Designing a minibinder against a pyridoxamine 5'-phosphate oxidase N-terminal domain protein

The binder covers a mixed surface of strands, loops and a short stretch of helix, where histidines and small nonpolar side chains lie beside several basic residues. The target is a pyridoxamine 5'-phosphate oxidase N-terminal domain-containing protein, and the binder is a helical minibinder of 63 residues. All structures and changes in binding here are computed, and none has been checked by experiment.

Target sequence: MSPGPMGDTGTNWSAFEAADPGLAAVVRERFGTYVHHALATLRADGSPRLSGIEADFRGGELWLGMMANSLKARDVRRDPRFSLLANPGEGTDMGGGDVRVSGRAVEIVDAEKVVWYVGESGAPVPLHLFRAELTEVVRTRVEGEEIVFQVWTPGHRTRVLRRGNDDSPPREDGVEGSADGS

Starting binder: MEVVEYLLGRLRGVTPEDAAFFLRLIKPELDDAPEIGMSREKRERIFAEFWEAYLEVVRRAEE

Predicted starting complex, target first:
């Protein structure tokens, strides 16, 4: 059975959410705590640009609405790669973990879809609208004296890597006892 | 100014922490704005509007 229309995108928000619902819930929560987040894009010379952005989870997609002809919109039209950091807040416990989403911004040029989005979201016009195709999701948190990373990439189960307060390489959960004991 | 008015409206509806994060990011965006022809005077005026909106968010939260 082939996937439905959303599965044809392969790496959109809903595909990630289906693959790791627990991590997806955390990502939604962290992006939902604040409105403004940090977006990294690439300038024409390849140097990084940081800008502010609102992230909108709607209809199974992660939407990145950008003002028409803004510098960030020009960046992603030229090179669609982005990284998006949810506002980490304040505090030493990292707010239950910081989240970062990386991928490619896929522009939506269908006028009916843009009109729909503006009506649903209240975004100002003129708008350049993108949906995220995800390549990586990372949660970083502190657990006891360890830093714990949850790393998801398309087609792979989420990896959990742990690092203590020293120079030792990270340990990966589930690697020891790896043979299916079978 | 349509974009600035939209952003001011969104800013006034958030917490002080959220507004502070916005201010941290709007500054480098305005620093890059000469690439799109925005004058120093306009950049300074826009930043002042966002700063004033931030102060109002902080004041409201104290009430």
């Amino acid at each position: 059975m082939s996937p439905g229309p959303m599965g044809d995108t392969g790496t959109n928000w809903s595909a990630f959410e289906a693959a790791d619902p627990g991590l997806a819930a955390v990502v939604r929560e962290r992006f939902g705590t604040y409105v403004h987040h940090a977006l990294a894009t690439l300038r024409a010379d390849g140097s990084p640009r940081l800008s502010g952005i609102e992230a909108d989870f709607r209809g199974g997609e992660l939407w990145l609405g950008m003002m028409a002809n803004s510098l960030k919109a020009r960046d992603v039209r030229r090179d669609p790669r982005f990284s998006l950091l949810a506002n980490p807040g304040e505090g030493t416990d990292m707010g239950g973990g910081d989240v970062r989403v990386s991928g490619r911004a896929v522009e939506i040029v269908d006028a009916e879809k843009v009109v729909w989005y503006v009506g649903e979201s209240g975004a100002p016009v003129p708008l350049h609208l993108f949906r995220a195709e995800l390549t990586e999701v990372v949660r970083t948190r502190v657990e006891g004296e360890e830093i714990v990373f949850q790393v998801w990439t398309p087609g792979h189960r989420t990896r959990v890597l742990r690092r203590g307060n020293d120079d030792s390489p990270p340990r990966e959960d589930g690697v020891e006892g790896s043979a299916d004991g079978s | 100014m349509e974009v600035v008015e939209y952003l001011l409206g969104r800013l006034r509806g958030v917490t002080p922490e959220d507004a502070a994060f916005f201010l941290r990011l709007i500054k480098p965006e305005l620093d890059d704005a000469p690439e799109i022809g925005m004058s120093r005077e306009k950049r300074e005026r826009i930043f002042a509007e966002f700063w004033e909106a931030y102060l109002e968010v902080v004041r409201r939260a104290e009430e």

The binder's second helix supplies most of the starting interface. Its D18 hydrogen bonds to a target loop, F21 and L25 lie against the strands, and E29, D32 and E35 form salt bridges. From the first helix, V3 meets target M67 and R10 pairs with target E54. Each design is compared with the parent sequence, meaning the best one up to that point.

The first design changes E to D at position 2, which is predicted to be tolerated, with no gain. Neither acid keeps a steady contact with the target from this N-terminal loop, so shortening it probably costs little. The parent sequence keeps E2.

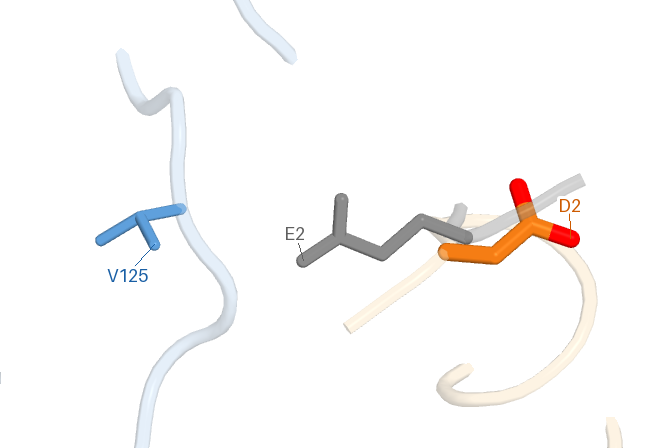
E to D at position 2 is shown with target V125, with the old side chain gray, the new one orange and the target blue. These views use one predicted model apiece and draw its polar contacts as dashes; some don't hold up in repeat predictions, and the text doesn't count them.

V to P at position 3 comes out about level by the score. At the start of the first helix, proline rests against target M67 just as valine does, while binder Y6 loses its contact with target P124. The substitution is not adopted.

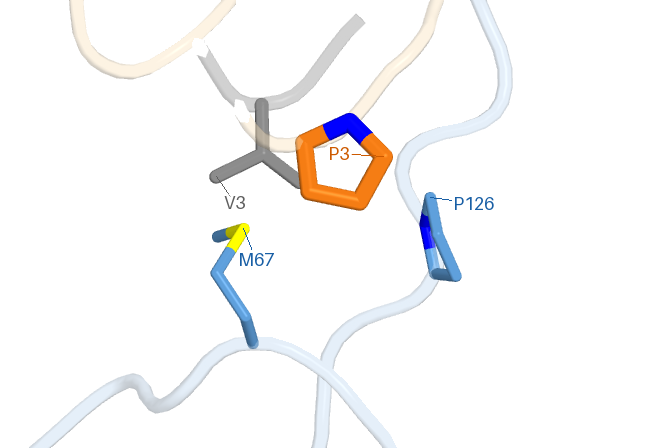
V to P at position 3 is shown with target M67 and P126.

Changing T to S at position 15 is predicted to be tolerated. Both residues only graze target Y34 from a binder loop, which suggests that threonine's extra methyl group does little at the interface. T15 stays.

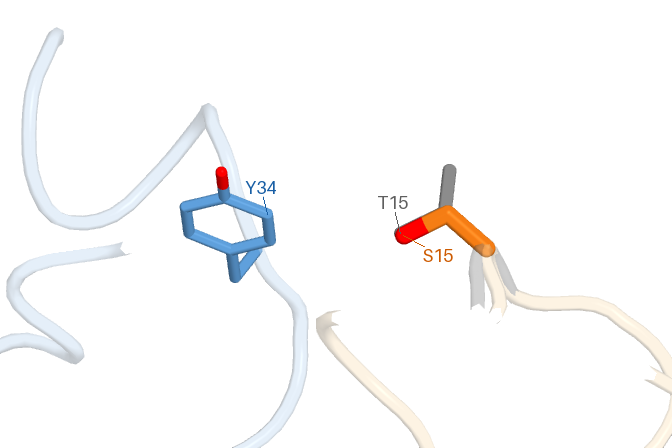
T to S at position 15 is shown with target Y34.

The design with D to Q at position 18 is inferior by the score. In the second helix, aspartate sits against target Y34 and V35 and hydrogen bonds to the backbone of V35 and H36. The glutamine design cannot be placed reliably, so its contacts are unknown. A short carboxylate is well suited to accepting backbone hydrogen bonds, and a longer, neutral amide may miss that geometry.

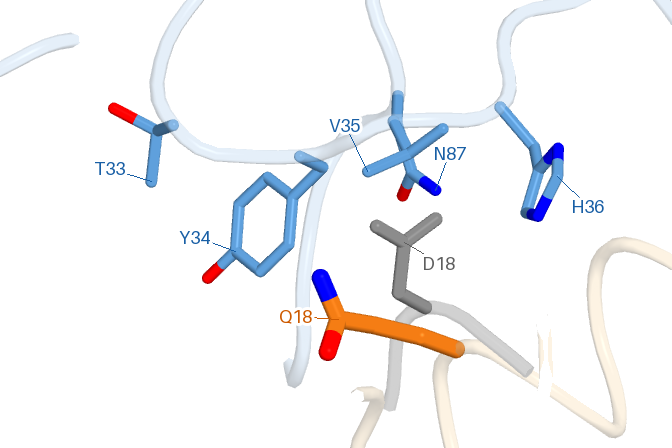
D to Q at position 18 is shown with target T33, Y34, V35, H36 and N87.

The next design combines L to M at position 11, F to Y at position 22 and I to V at position 36, and is predicted to be advantageous. In the first helix, M11 only brushes target H36, as leucine does. In the second, V36 preserves the contact with target L71, while Y22 keeps the one with target H36 and also reaches G52. That extra reach is a plausible contributor, but no single substitution can be credited. All three enter the parent sequence.

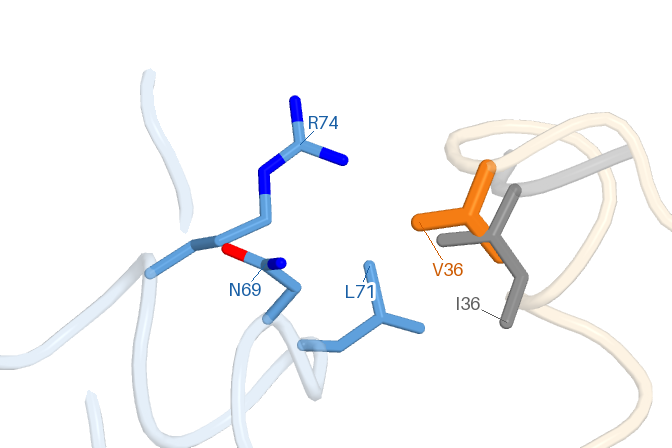
I to V at position 36 is shown with target N69, L71 and R74.

On this background, V to P at position 3 is superior by the score. Proline again takes over valine's contact with target M67, and now binder L7 settles against M67 too. Proline is usually comfortable at the start of a helix and may adjust how this one lies. Since the same substitution is neutral in the starting binder, its benefit appears to depend on context. P3 is carried forward.

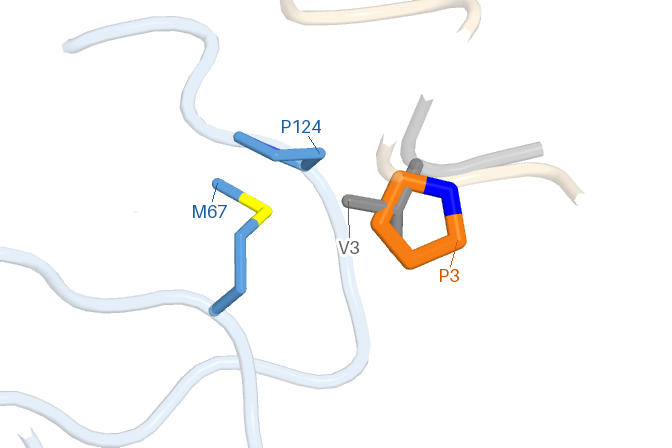
V to P at position 3 is shown with target M67 and P124.

F to S at position 21 is predicted to be damaging. From the second helix, the phenyl ring nestles among target H36, H37, A38, N87 and P88, whereas serine reaches only H36, hydrogen bonding to its side chain and backbone. Neighboring binder residues gain hydrogen bonds, but L7 loses target M67 and V14 loses target V35 and H36. The added polar contacts apparently cannot replace a well-filled pocket, and F21 stays.

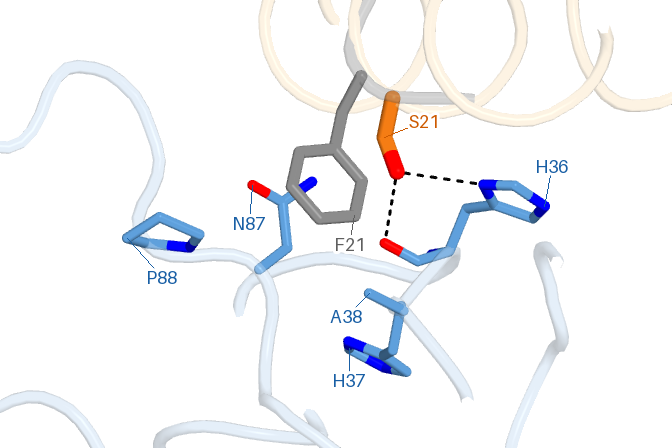
F to S at position 21 is shown with target H36, H37, A38, N87 and P88.

With D to F at position 32, the design is far inferior by the score. Aspartate, further along the second helix, forms salt bridges with target R43 and R49, while phenylalanine finds no lasting partner. Binder Y6 and R10 pick up contacts around target E54, but leaving the arginines without this countercharge probably outweighs them.

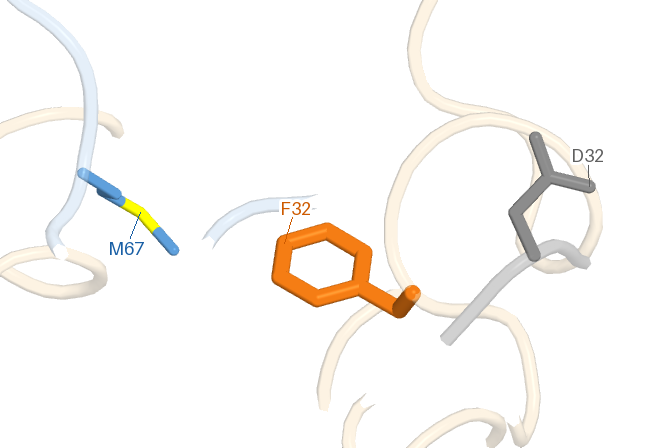
D to F at position 32 is shown with target M67, with the old binder laid onto the new pose.

Combining F to V at position 21, Y to L at position 22 and D to E at position 32 is predicted to be severely damaging. In the parent sequence, both rings lie against target H36 and the aspartate pairs with target R43 and R49. The new design has no trustworthy placement from which to read contacts. Losing both rings is a reasonable suspect, although the longer acid could also matter. None of these substitutions is kept.

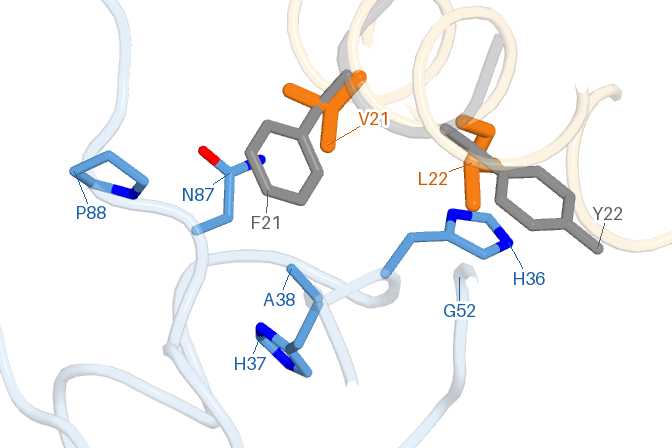
F to V at position 21 and Y to L at position 22 are laid onto the earlier pose, with target H36, H37, A38, G52, N87 and P88.

V to Y at position 14 is inferior by the score. Tyrosine retains this loop position's contacts with target V35 and H36, reaches E54, and hydrogen bonds to H36 and E54. Binder M1 and Y6 gain contacts too. However, binder D18 loses a hydrogen bond to target H36, and Y22 loses target G52. The bulky ring may disturb interactions worth more than those it adds, so V14 stays.

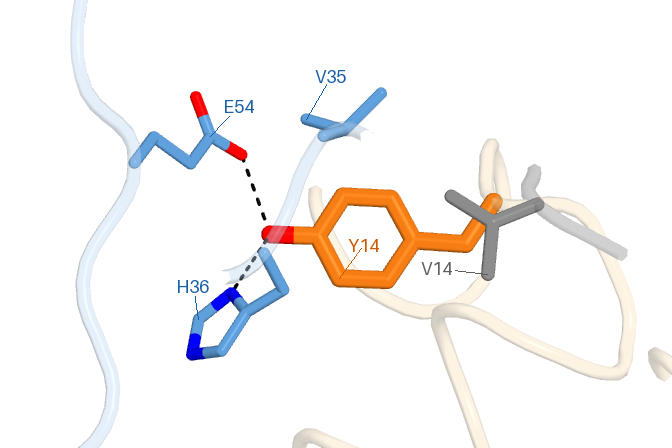
V to Y at position 14 is shown with target V35, H36 and E54.

A design carrying L to T at position 7, R to K at position 10 and Y to L at position 22 is predicted to be strongly damaging. In the first helix, the smaller T7 scarcely reaches target M67, while K10 preserves the salt bridge to target E54, which binder Y6 now also contacts. L22 keeps target H36 but loses G52. Poorer packing is a likely cause, though the three effects cannot be separated. The parent sequence is unchanged.

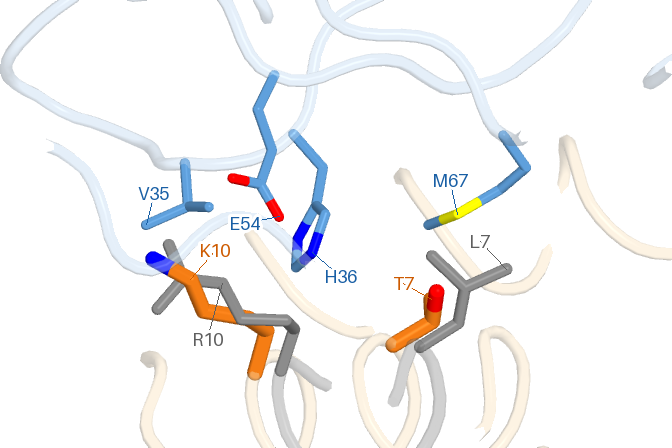
R to K at position 10 and L to T at position 7 are shown with target V35, H36, E54 and M67.

F to W at position 47 is predicted to be advantageous. This position is in the third helix, and neither ring makes a persistent contact with the target. Elsewhere, binder E29 loses its contact with target S51, so the contacts do not explain the gain. The larger ring might support the binder's own fold. W47 joins the parent sequence.

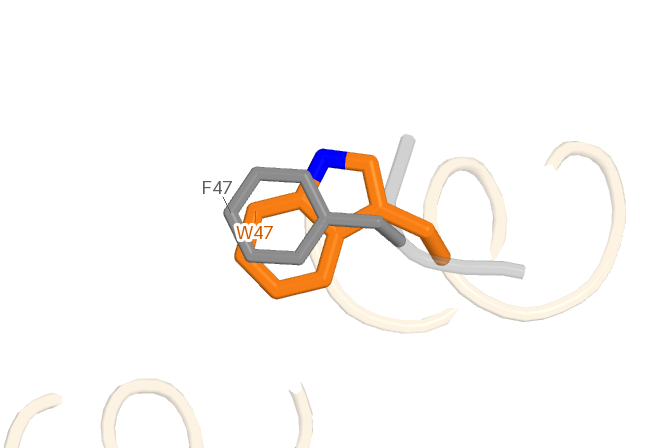
F to W at position 47 is shown, with no target residue near enough to draw.

Changing P to A at position 28 gives a design that is far inferior by the score. Either residue only skims target L50, but distant contacts shift. Binder L7 loses target M67 and V14 loses target V35 and H36, while P3 and Y6 gain target S70 and E54, respectively. Proline within a helix often bends it, so P28 may shape the second helix to fit this surface. It is retained.

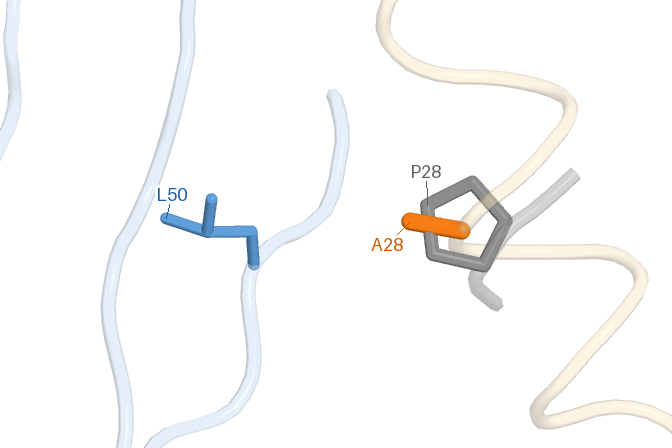
P to A at position 28 is shown with target L50.

On its own, Y to L at position 22 is predicted to be severely damaging. Leucine still meets target H36 but no longer reaches G52. Binder D18 also loses a hydrogen bond to target H36 and V36 loses target R74, although E29 regains target S51. A flat aromatic ring seems to fit here better than a branched aliphatic chain. This substitution could account for much of the loss in both earlier combinations containing it, without clearing their other substitutions.

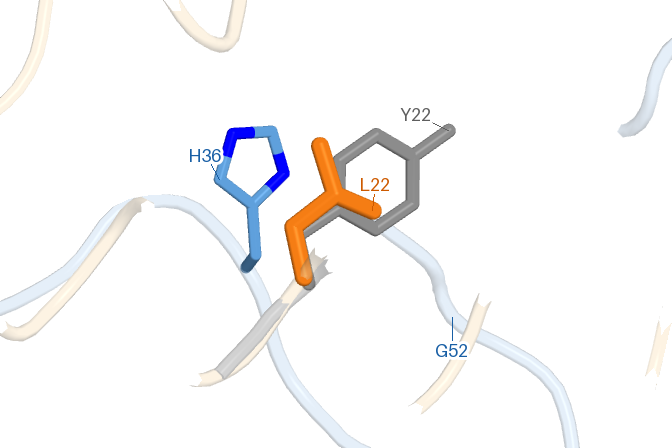
Y to L at position 22 is shown with target H36 and G52.

Together, L to K at position 7, V to G at position 14 and P to A at position 28 are far inferior by the score. K7 trades a nonpolar contact with target M67 for a place near the like-charged target K72, and G14 gives up target V35 and H36. Binder E17 loses hydrogen bonds to target Y34 and E90, and Y22 loses target G52, while E29 gains target S51 and G52. Because A28 is very costly alone, the shares of the other two are uncertain.

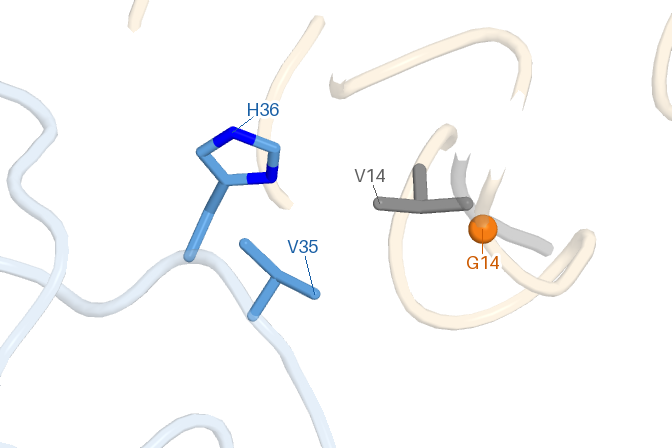
V to G at position 14 is shown with target V35 and H36.

The best design overall carries P3, M11, Y22, V36 and W47, and is far superior to the starting binder by the score. Its interface is predicted with confidence.

Final binder: MEPVEYLLGRMRGVTPEDAAFYLRLIKPELDDAPEVGMSREKRERIWAEFWEAYLEVVRRAEE

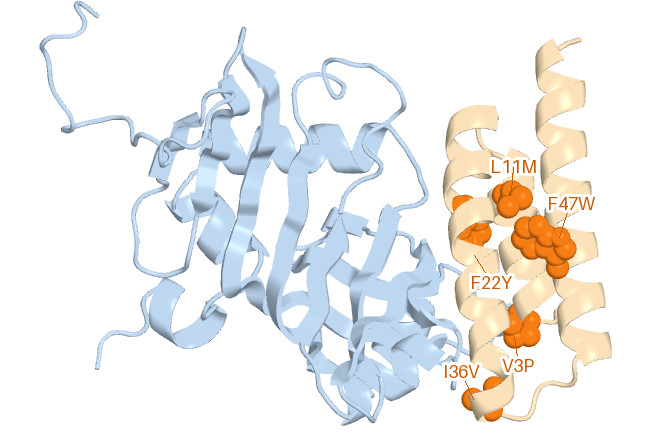
The final complex is shown with the target pale blue, the binder pale orange and side chains that differ from the start as orange spheres.

For this target, the predictions favor a binder anchored by its second helix. That means a short acid at position 18 for the backbone of target V35 and H36, phenylalanine at 21 for the adjacent pocket, an aromatic ring at 22 against target H36, and aspartate at 32 for target R43 and R49. The best design also pairs R10, E29 and E35 with opposite charges and lays L25 on the strands, though none of these is varied alone.

Around that core, the predictions favor P3 and L7 against target M67, a compact valine at 14, and both P28 and W47, despite their having little or no target contact. They argue against replacing the aromatic rings with smaller side chains, removing the charge at 18 or 32, swapping P28 for alanine, or adding hydrogen bonds at the expense of existing packing around target H36.